The target is a dirigent protein from Kadsura heteroclita. Its binding site combines strand residues with neighbouring loops, and a 66-residue minibinder meets it with two helices.

Target sequence: MATFFSSSSSLFAFVFFLAHHAPTAASTHYHNHHKLKTLNFSLFQQETTNKTGFVIVKGVEAGTAPNFALPFGSMVVSMDPLTLKPDPSSEVAGVLEGTFIASTLDGLRNLAILTLRIKQVMGHEGWVYILGSVHNTKVSVVPVVGGTGDFLFVQGYVTYSPVSLKPPSFTYKFEFNLFWPPYATPGSY

Starting binder sequence: SKLEALEDFLKILRDQLKEVKSELEEYKKENGADDDDSFVKKEKESIKQLKKMIKKTEEQIKKVKA

The predicted pose of the binder on its target:
């Protein structure tokens, strides 16, 4: 019942990003005089089946799901280190705590409800909370629904994408794309 | 579609299998390791599991195409 993943493909998000950066005609949008605090970084989830992540609710056979998918209604609860680099032995800079719920009959998506504890990254520590749908084989974009500590009032999104699958372990990449509204950052206008 | 998802997953498994096999062979050359080495044992288990998942995925693709 391992969470299947795989692909080193942040490729879809990367490819879309590169394709959409072609030069275009000049735009007046670049005259925005307001400066928002932003923070961008990546961390890597390191999960080992039945050690850091457990199926706690056995779902139902829906008859159509791919063999790699959790049965519909399955619930996995995880407490995974978040490392600075893809290598599982690299420095731990956070902890993923939360739940994945197999939420589609076709087996392609899970609902992720995650609390991402950031121990220290670029001078920040605290919690980032996300809630949204993640795809078993593709890059997913998940909104940030809030934060605490140094992330109080944070907004933004993460991308969630596979890095490697070495059963019983797997690695996923979180790319944090964070910003704060002006009222949350002293001196920001 | 289910077929597209299965084919995507199969490619992922095959690519990962190739990578793990390459890592194991490089490790054995660099370290003179045999089958009793703990890293070799771990990597061989990963290869076994990847092959099992590939076989199951291929079987499911065959059923969907039938």
């Amino acid at each position: 019942m391992a969470t299947f993943f795989s692909s080193s493909s942040s490729l879809f998000a990367f490819v879309f990003f590169l394709a959409h950066h072609a030069p275009t005609a000049a735009s007046t949008h670049y005259h925005n005089h307001h400066k928002l605090k932003t923070l961008n970084f990546s961390l890597f989830q390191q999960e080992t089946t039945n050690k850091t992540g457990f199926v706690i609710v056995k779902g139902v056979e829906a008859g159509t799901a791919p063999n790699f998918a959790l049965p519909f209604g399955s619930m996995v609860v995880s407490m995974d280190p978040l490392t600075l680099k893809p290598d599982p032995s690299s420095e731990v800079a956070g902890v993923l705590e939360g739940t994945f719920i197999a939420s589609t009959l076709d087996g392609l998506r899970n609902l992720a409800i995650l609390t991402l504890r950031i121990k220290q990254v670029m001078g920040h520590e605290g919690w980032v909370y996300i809630l949204g749908s993640v795809h078993n084989t593709k890059v997913s974009v998940v909104p940030v629904v809030g934060g605490t500590g140094d992330f109080l009032f944070v907004q933004g999104y993460v991308t969630y994408s596979p890095v490697s699958l070495k059963p019983p372990s797997f690695t996923y990449k979180f790319e944090f794309n964070l910003f704060w509204p002006p009222y949350a950052t002293p001196g920001s206008y | 579609s289910k077929l597209e998802a299965l084919e995507d997953f199969l490619k992922i498994l095959r690519d990962q299998l190739k990578e793990v096999k390459s890592e194991l062979e490089e490790y054995k050359k660099e370290n003179g390791a045999d089958d009793d080495d703990s890293f070799v044992k771990k990597e061989k288990e990963s290869i076994k599991q990847l092959k099992k998942m590939i076989k199951k995925t291929e079987e499911q693709i065959k059923k969907v195409k039938a």

The binder's first helix runs past target Pro66, Phe68, Thr137 and Lys138 to the strand bearing Leu165 and Lys166. The second returns past target Pro167 to Asn67. However plausible, the structures and binding effects described here are computed predictions, not measurements. Each round tests one mutation in the incumbent, the best design so far.

## Round 1: L13A

L13A appears highly favorable to predicted binding, and the variant becomes the incumbent. Binder Leu13, on helix 1, only grazes target Leu165, and alanine has no lasting contact. Elsewhere, binder Ala5 gains packing against target Leu108, and binder Gln60 gains a hydrogen bond to target Asn67. Removing bulk may let the binder settle more closely.

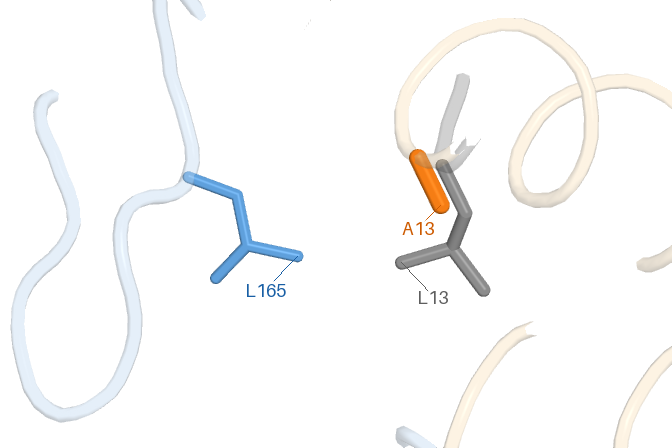
L13A beside target Leu165, with the old side chain gray, the new one orange and target residues blue. Here and below, any dashes link polar atoms that lie close in one sampled model; the discussion ignores those that don't recur across predictions.

## Round 2: M53Q

The M53Q variant is predicted to perform worse than the incumbent and is dropped. On binder helix 2, Met53 rests against target Phe68 and Leu165, whereas glutamine merely brushes Asn67 and Phe68 in a shifted pose. A polar amide probably suits this hydrophobic patch less well.

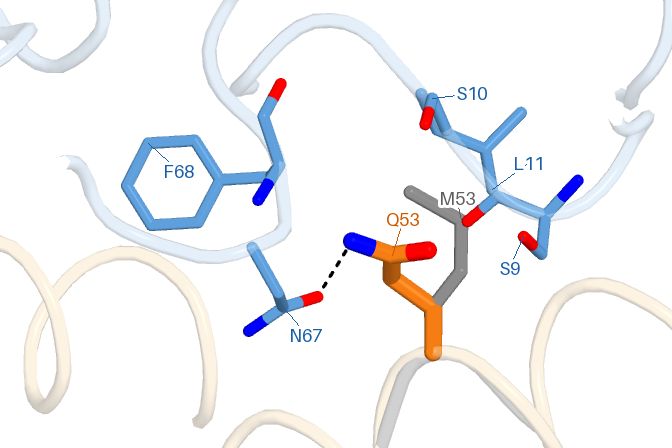
M53Q near target Asn67 and Phe68, with the old binder laid onto the new pose.

## Round 3: F9V

F9V leaves the modelled hold on the target far looser, so the incumbent stands. Binder Phe9 reaches from helix 1 to target Phe68, Thr137 and Leu165, joining three segments of the site. The valine variant cannot be placed reliably, perhaps because its short side chain cannot span them.

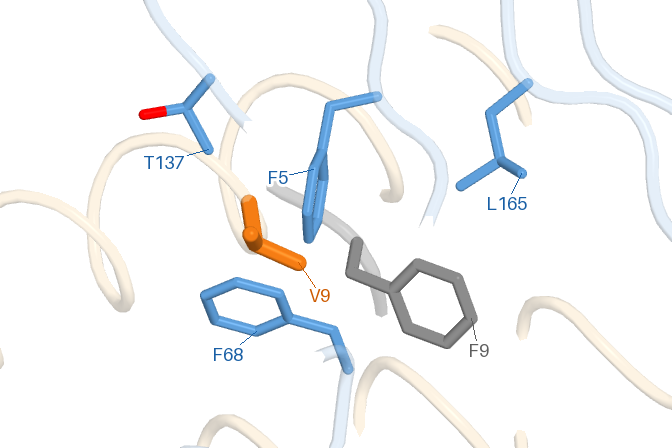
F9V with target Phe68, Thr137 and Leu165.

## Round 4: Q16S

Engineered into the incumbent, Q16S greatly tightens predicted binding and is carried forward. Serine, on helix 1, gives up glutamine's contact with target Ser164 but still touches Leu165 and hydrogen-bonds to its backbone. The pose shifts, and binder Glu19 gains a salt bridge with target Lys166. The shorter polar side chain may draw the helix toward the strand.

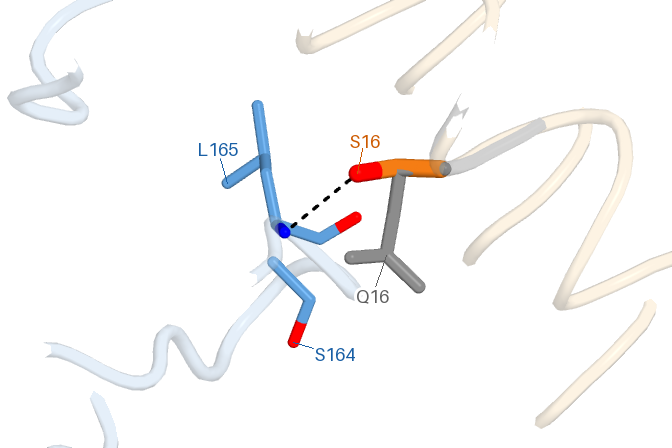
Q16S beside target Ser164 and Leu165, with the old binder laid onto the new pose.

## Round 5: E45I

Placed in the incumbent, E45I seems unfavorable to computed binding and is discarded. Neither residue at this helix 2 position touches the target consistently, so the contacts do not explain the result.

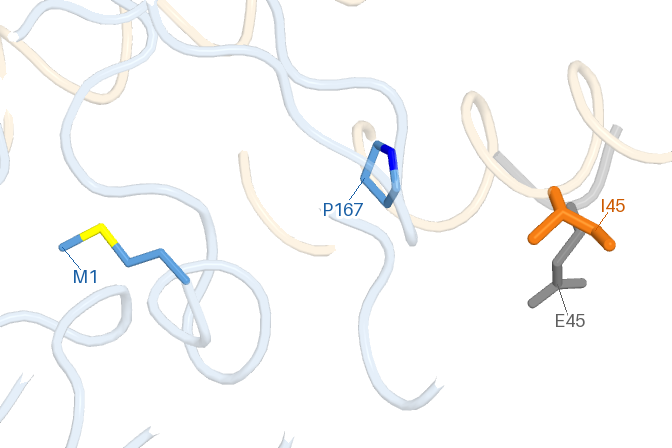
E45I with target Pro167.

## Round 6: F9Q

Against the target, the F9Q variant is expected to perform far worse, and phenylalanine stays. Glutamine still meets target Phe68 but loses Leu165, suggesting that an amide cannot replace the ring's broad nonpolar surface.

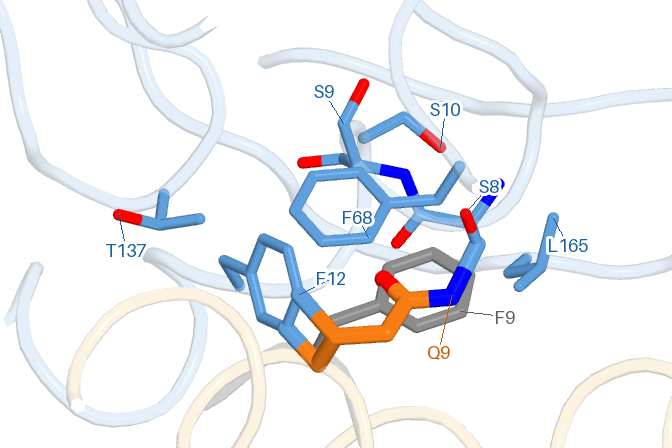
F9Q with target Phe68, Thr137 and Leu165.

## Round 7: A5L

A5L leaves the predicted grip much looser than the incumbent's and is rejected. Binder Ala5, on helix 1, touches target Thr137. Leucine also reaches target Pro66, Phe68 and Leu108, but binder Lys2 loses its packing against Pro66. The added contacts may reflect crowding more than fit.

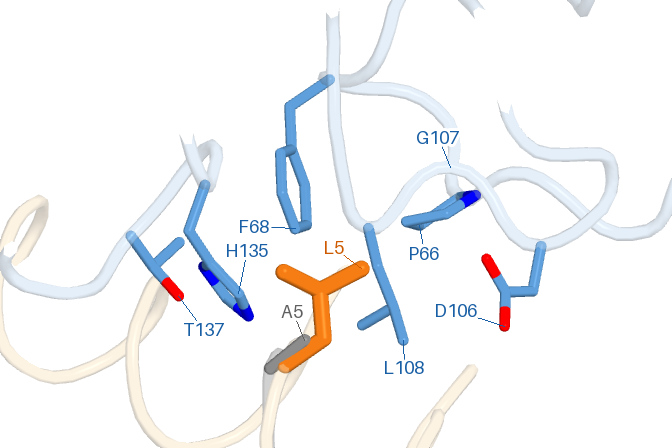
A5L among target Pro66, Phe68, Leu108 and Thr137.

## Round 8: S46D

Introduced into the incumbent, S46D loosens modelled binding and is not kept. Binder Ser46, on helix 2, lies against target Pro167 and hydrogen-bonds to its backbone, whereas aspartate touches Lys166 instead. That lysine gains a salt bridge with binder Glu43 but loses the one with Glu19. Charged aspartate cannot donate a hydrogen bond as serine does, which may contribute to the decline.

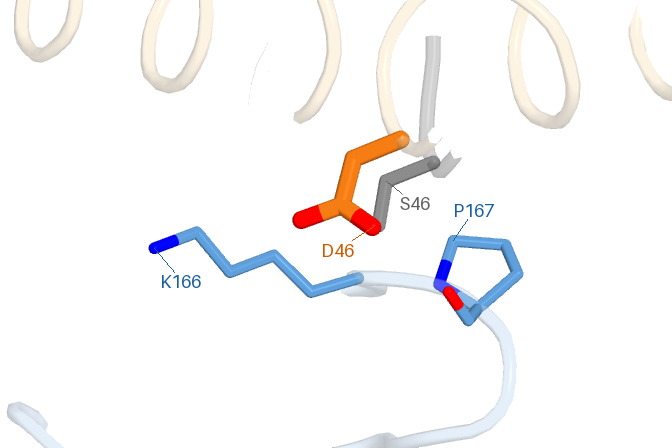
S46D beside target Lys166 and Pro167.

## Round 9: D8Q

D8Q seems inconsequential for predicted binding, and the incumbent is unchanged. Binder Asp8, on helix 1, hydrogen-bonds to target Thr137 and forms a salt bridge with Lys138. In a shifted pose, glutamine keeps the hydrogen bond and, along with binder Glu4, lies against the lysine. These contacts may offset the lost charge pair.

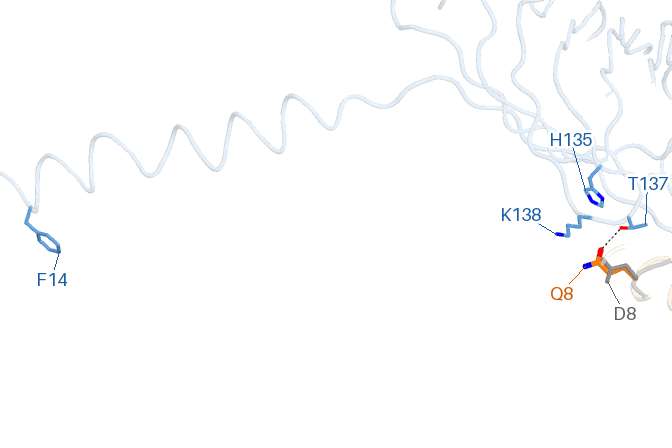
D8Q beside target Thr137 and Lys138.

## Round 10: A5Q

The A5Q variant performs worse than the incumbent in the predictions, so alanine remains. Glutamine adds contacts with target Phe68 and Leu108, but the pose moves and binder Lys2 again loses its packing against target Pro66. Since both polar and nonpolar replacements fare worse, size is the likelier cause.

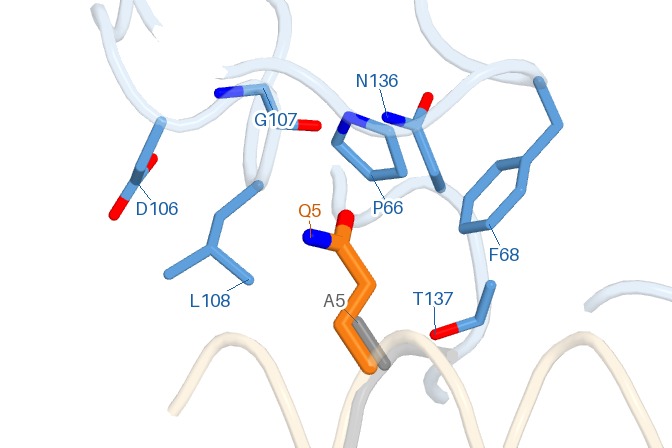
A5Q among target Pro66, Phe68, Leu108 and Thr137.

## Round 11: Q60L

Q60L leaves the computed hold looser and is set aside. Binder Gln60, on helix 2, rests against target Pro66 and Asn67, hydrogen-bonding to the latter's backbone and side chain. Leucine retains only the packing against Asn67, which suggests that the amide helps secure this loop.

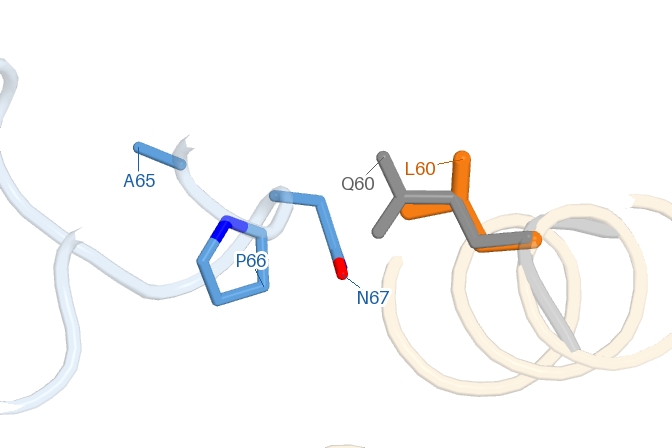
Q60L beside target Ala65, Pro66 and Asn67.

## Round 12: L50K

Built into the incumbent, L50K sharply weakens predicted binding and is dropped. Binder Leu50, on helix 2, nestles against target Leu165 and Pro167. With lysine no dependable pose emerges, plausibly because burying a charge against nonpolar residues is costly.

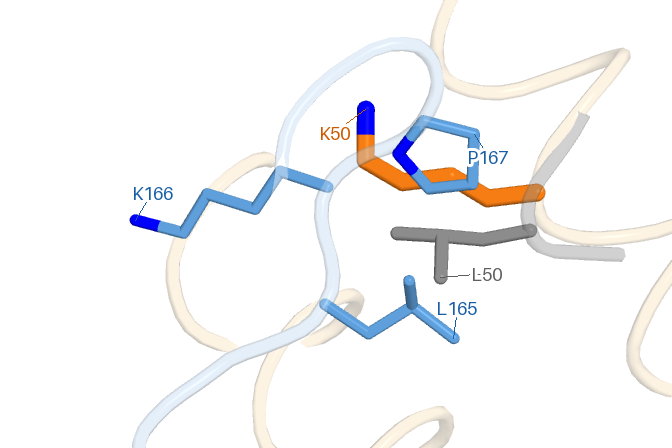
L50K with target Leu165, Lys166 and Pro167.

## Round 13: S16W

S16W appears highly unfavorable to modelled binding, and serine is retained. Tryptophan spreads along target Val163 to Lys166, and the backbone hydrogen bond moves from Leu165 to Val163. The pose shifts, and binder Glu19 loses its salt bridge with target Lys166. Serine thus outperforms both glutamine and tryptophan, consistent with limited room beside the strand.

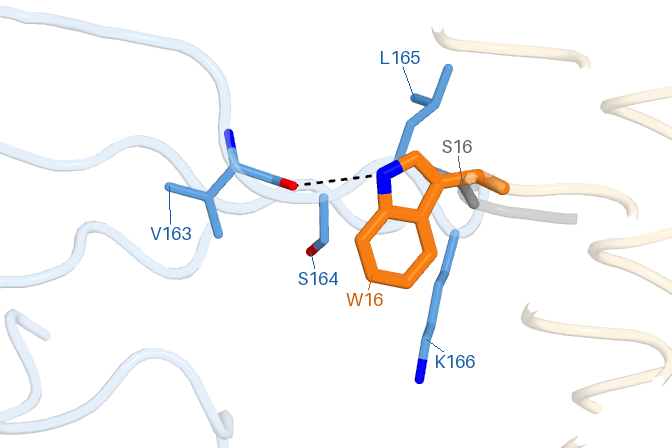
S16W along target Val163, Ser164, Leu165 and Lys166.

## Round 14: L50F

The L50F variant is predicted to fare far worse than the incumbent and is discarded. Leucine fits against target Leu165 and Pro167, but phenylalanine yields no trustworthy pose. Taken with L50K, this suggests that shape matters here as well as hydrophobicity.

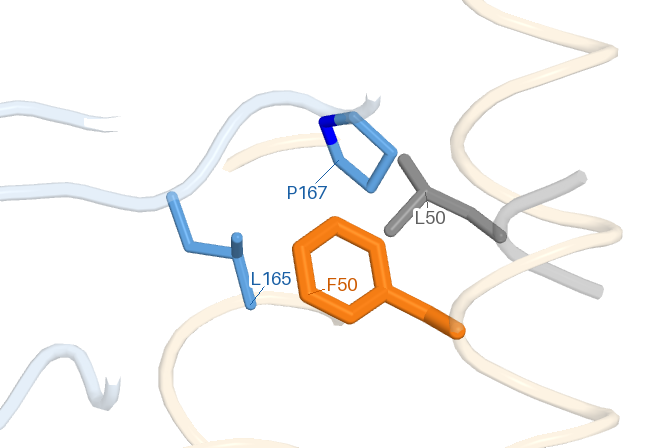
L50F with target Leu165 and Pro167.

## Round 15: F9L

F9L leaves the expected hold far looser, so the incumbent stands. Leucine keeps the contact with target Phe68 but misses Leu165. The salt bridge from binder Glu19 to target Lys166 also disappears, as does the hydrogen bond from binder Thr57 to target Asn67. All three replacements point to a need for phenylalanine's reach and flat ring.

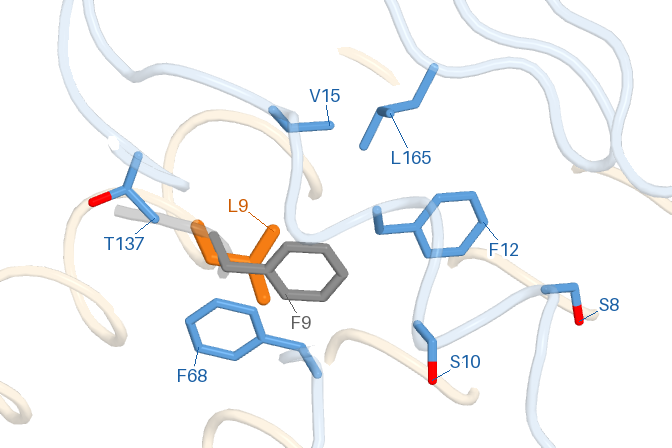
F9L with target Phe68, Thr137 and Leu165.

## Round 16: I12L

Engineered into the incumbent, I12L tightens predicted binding and is adopted. Binder Ile12, on helix 1, sits against target Pro162, whereas leucine only skims Pro162, Val163 and Ser164. The contacts do not account for the gain, although leucine's greater helix propensity might contribute.

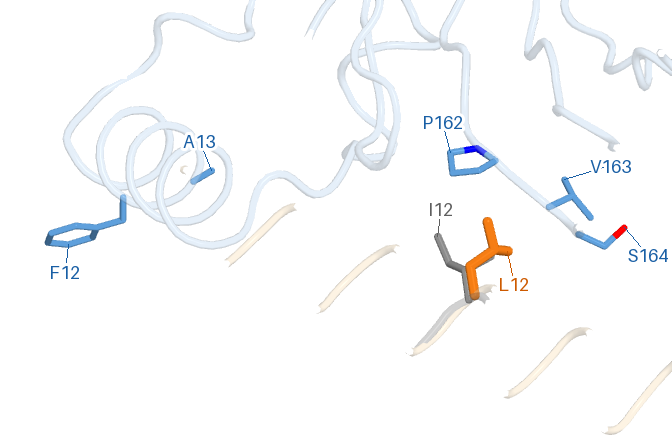
I12L near target Pro162, Val163 and Ser164.

## Round 17: Q60L

Placed in the incumbent that now carries I12L, Q60L seems unfavorable to computed binding and is again rejected. Both hydrogen bonds to target Asn67 vanish, and binder positions 2, 6 and 60 lose packing against target Pro66. The repeated result supports an anchoring role for glutamine.

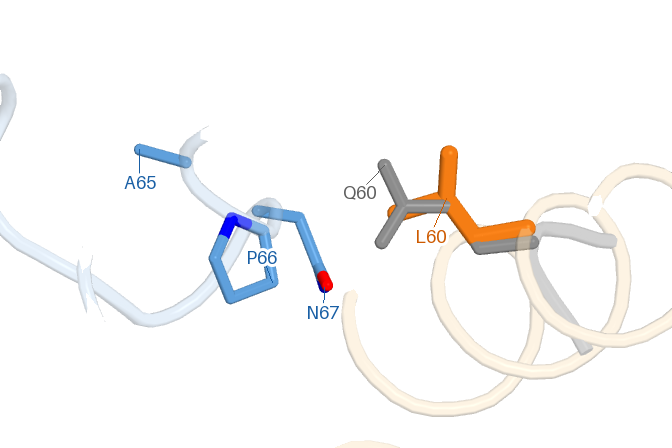
Q60L beside target Ala65, Pro66 and Asn67.

## The resulting design

The best design carries L13A, Q16S and I12L. It has a confidently modelled interface and is predicted to bind far better than the starting binder.

Final binder sequence: SKLEALEDFLKLARDSLKEVKSELEEYKKENGADDDDSFVKKEKESIKQLKKMIKKTEEQIKKVKA

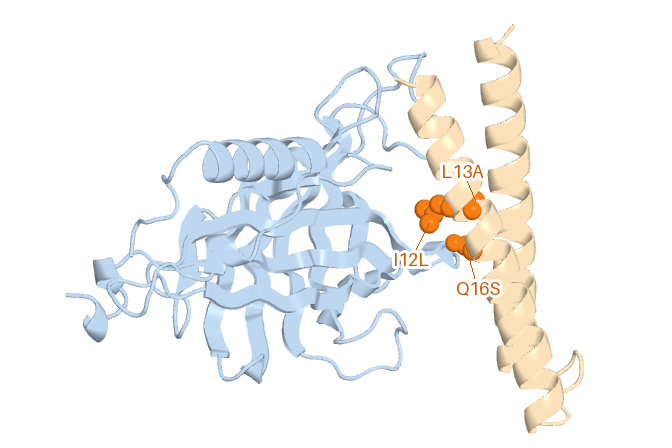
The final complex, with the target pale blue, the binder pale orange and the side chains that differ from the start as orange spheres.

The predictions favor a closely fitted hydrophobic centre, with binder Phe9 spanning target Phe68 and Leu165, and binder Leu50 and Met53 covering target Leu165 and Pro167. Around it they favor neutral hydrogen-bonding side chains: binder Ser16 and Ser46 for the backbone of target Leu165 and Pro167, respectively, and binder Gln60 for target Asn67. Binder Glu19 and Glu23 pair with target Lys166, while binder position 8 accepts either aspartate or glutamine beside target Lys138.

On binder helix 1, the predictions prefer small residues at positions 5, 13 and 16, and leucine over isoleucine at 12. They argue against adding bulk at 5 or 16, removing the ring at 9, introducing one at 50, placing polar groups in the hydrophobic centre, or giving up the hydrogen bonds at 46 and 60.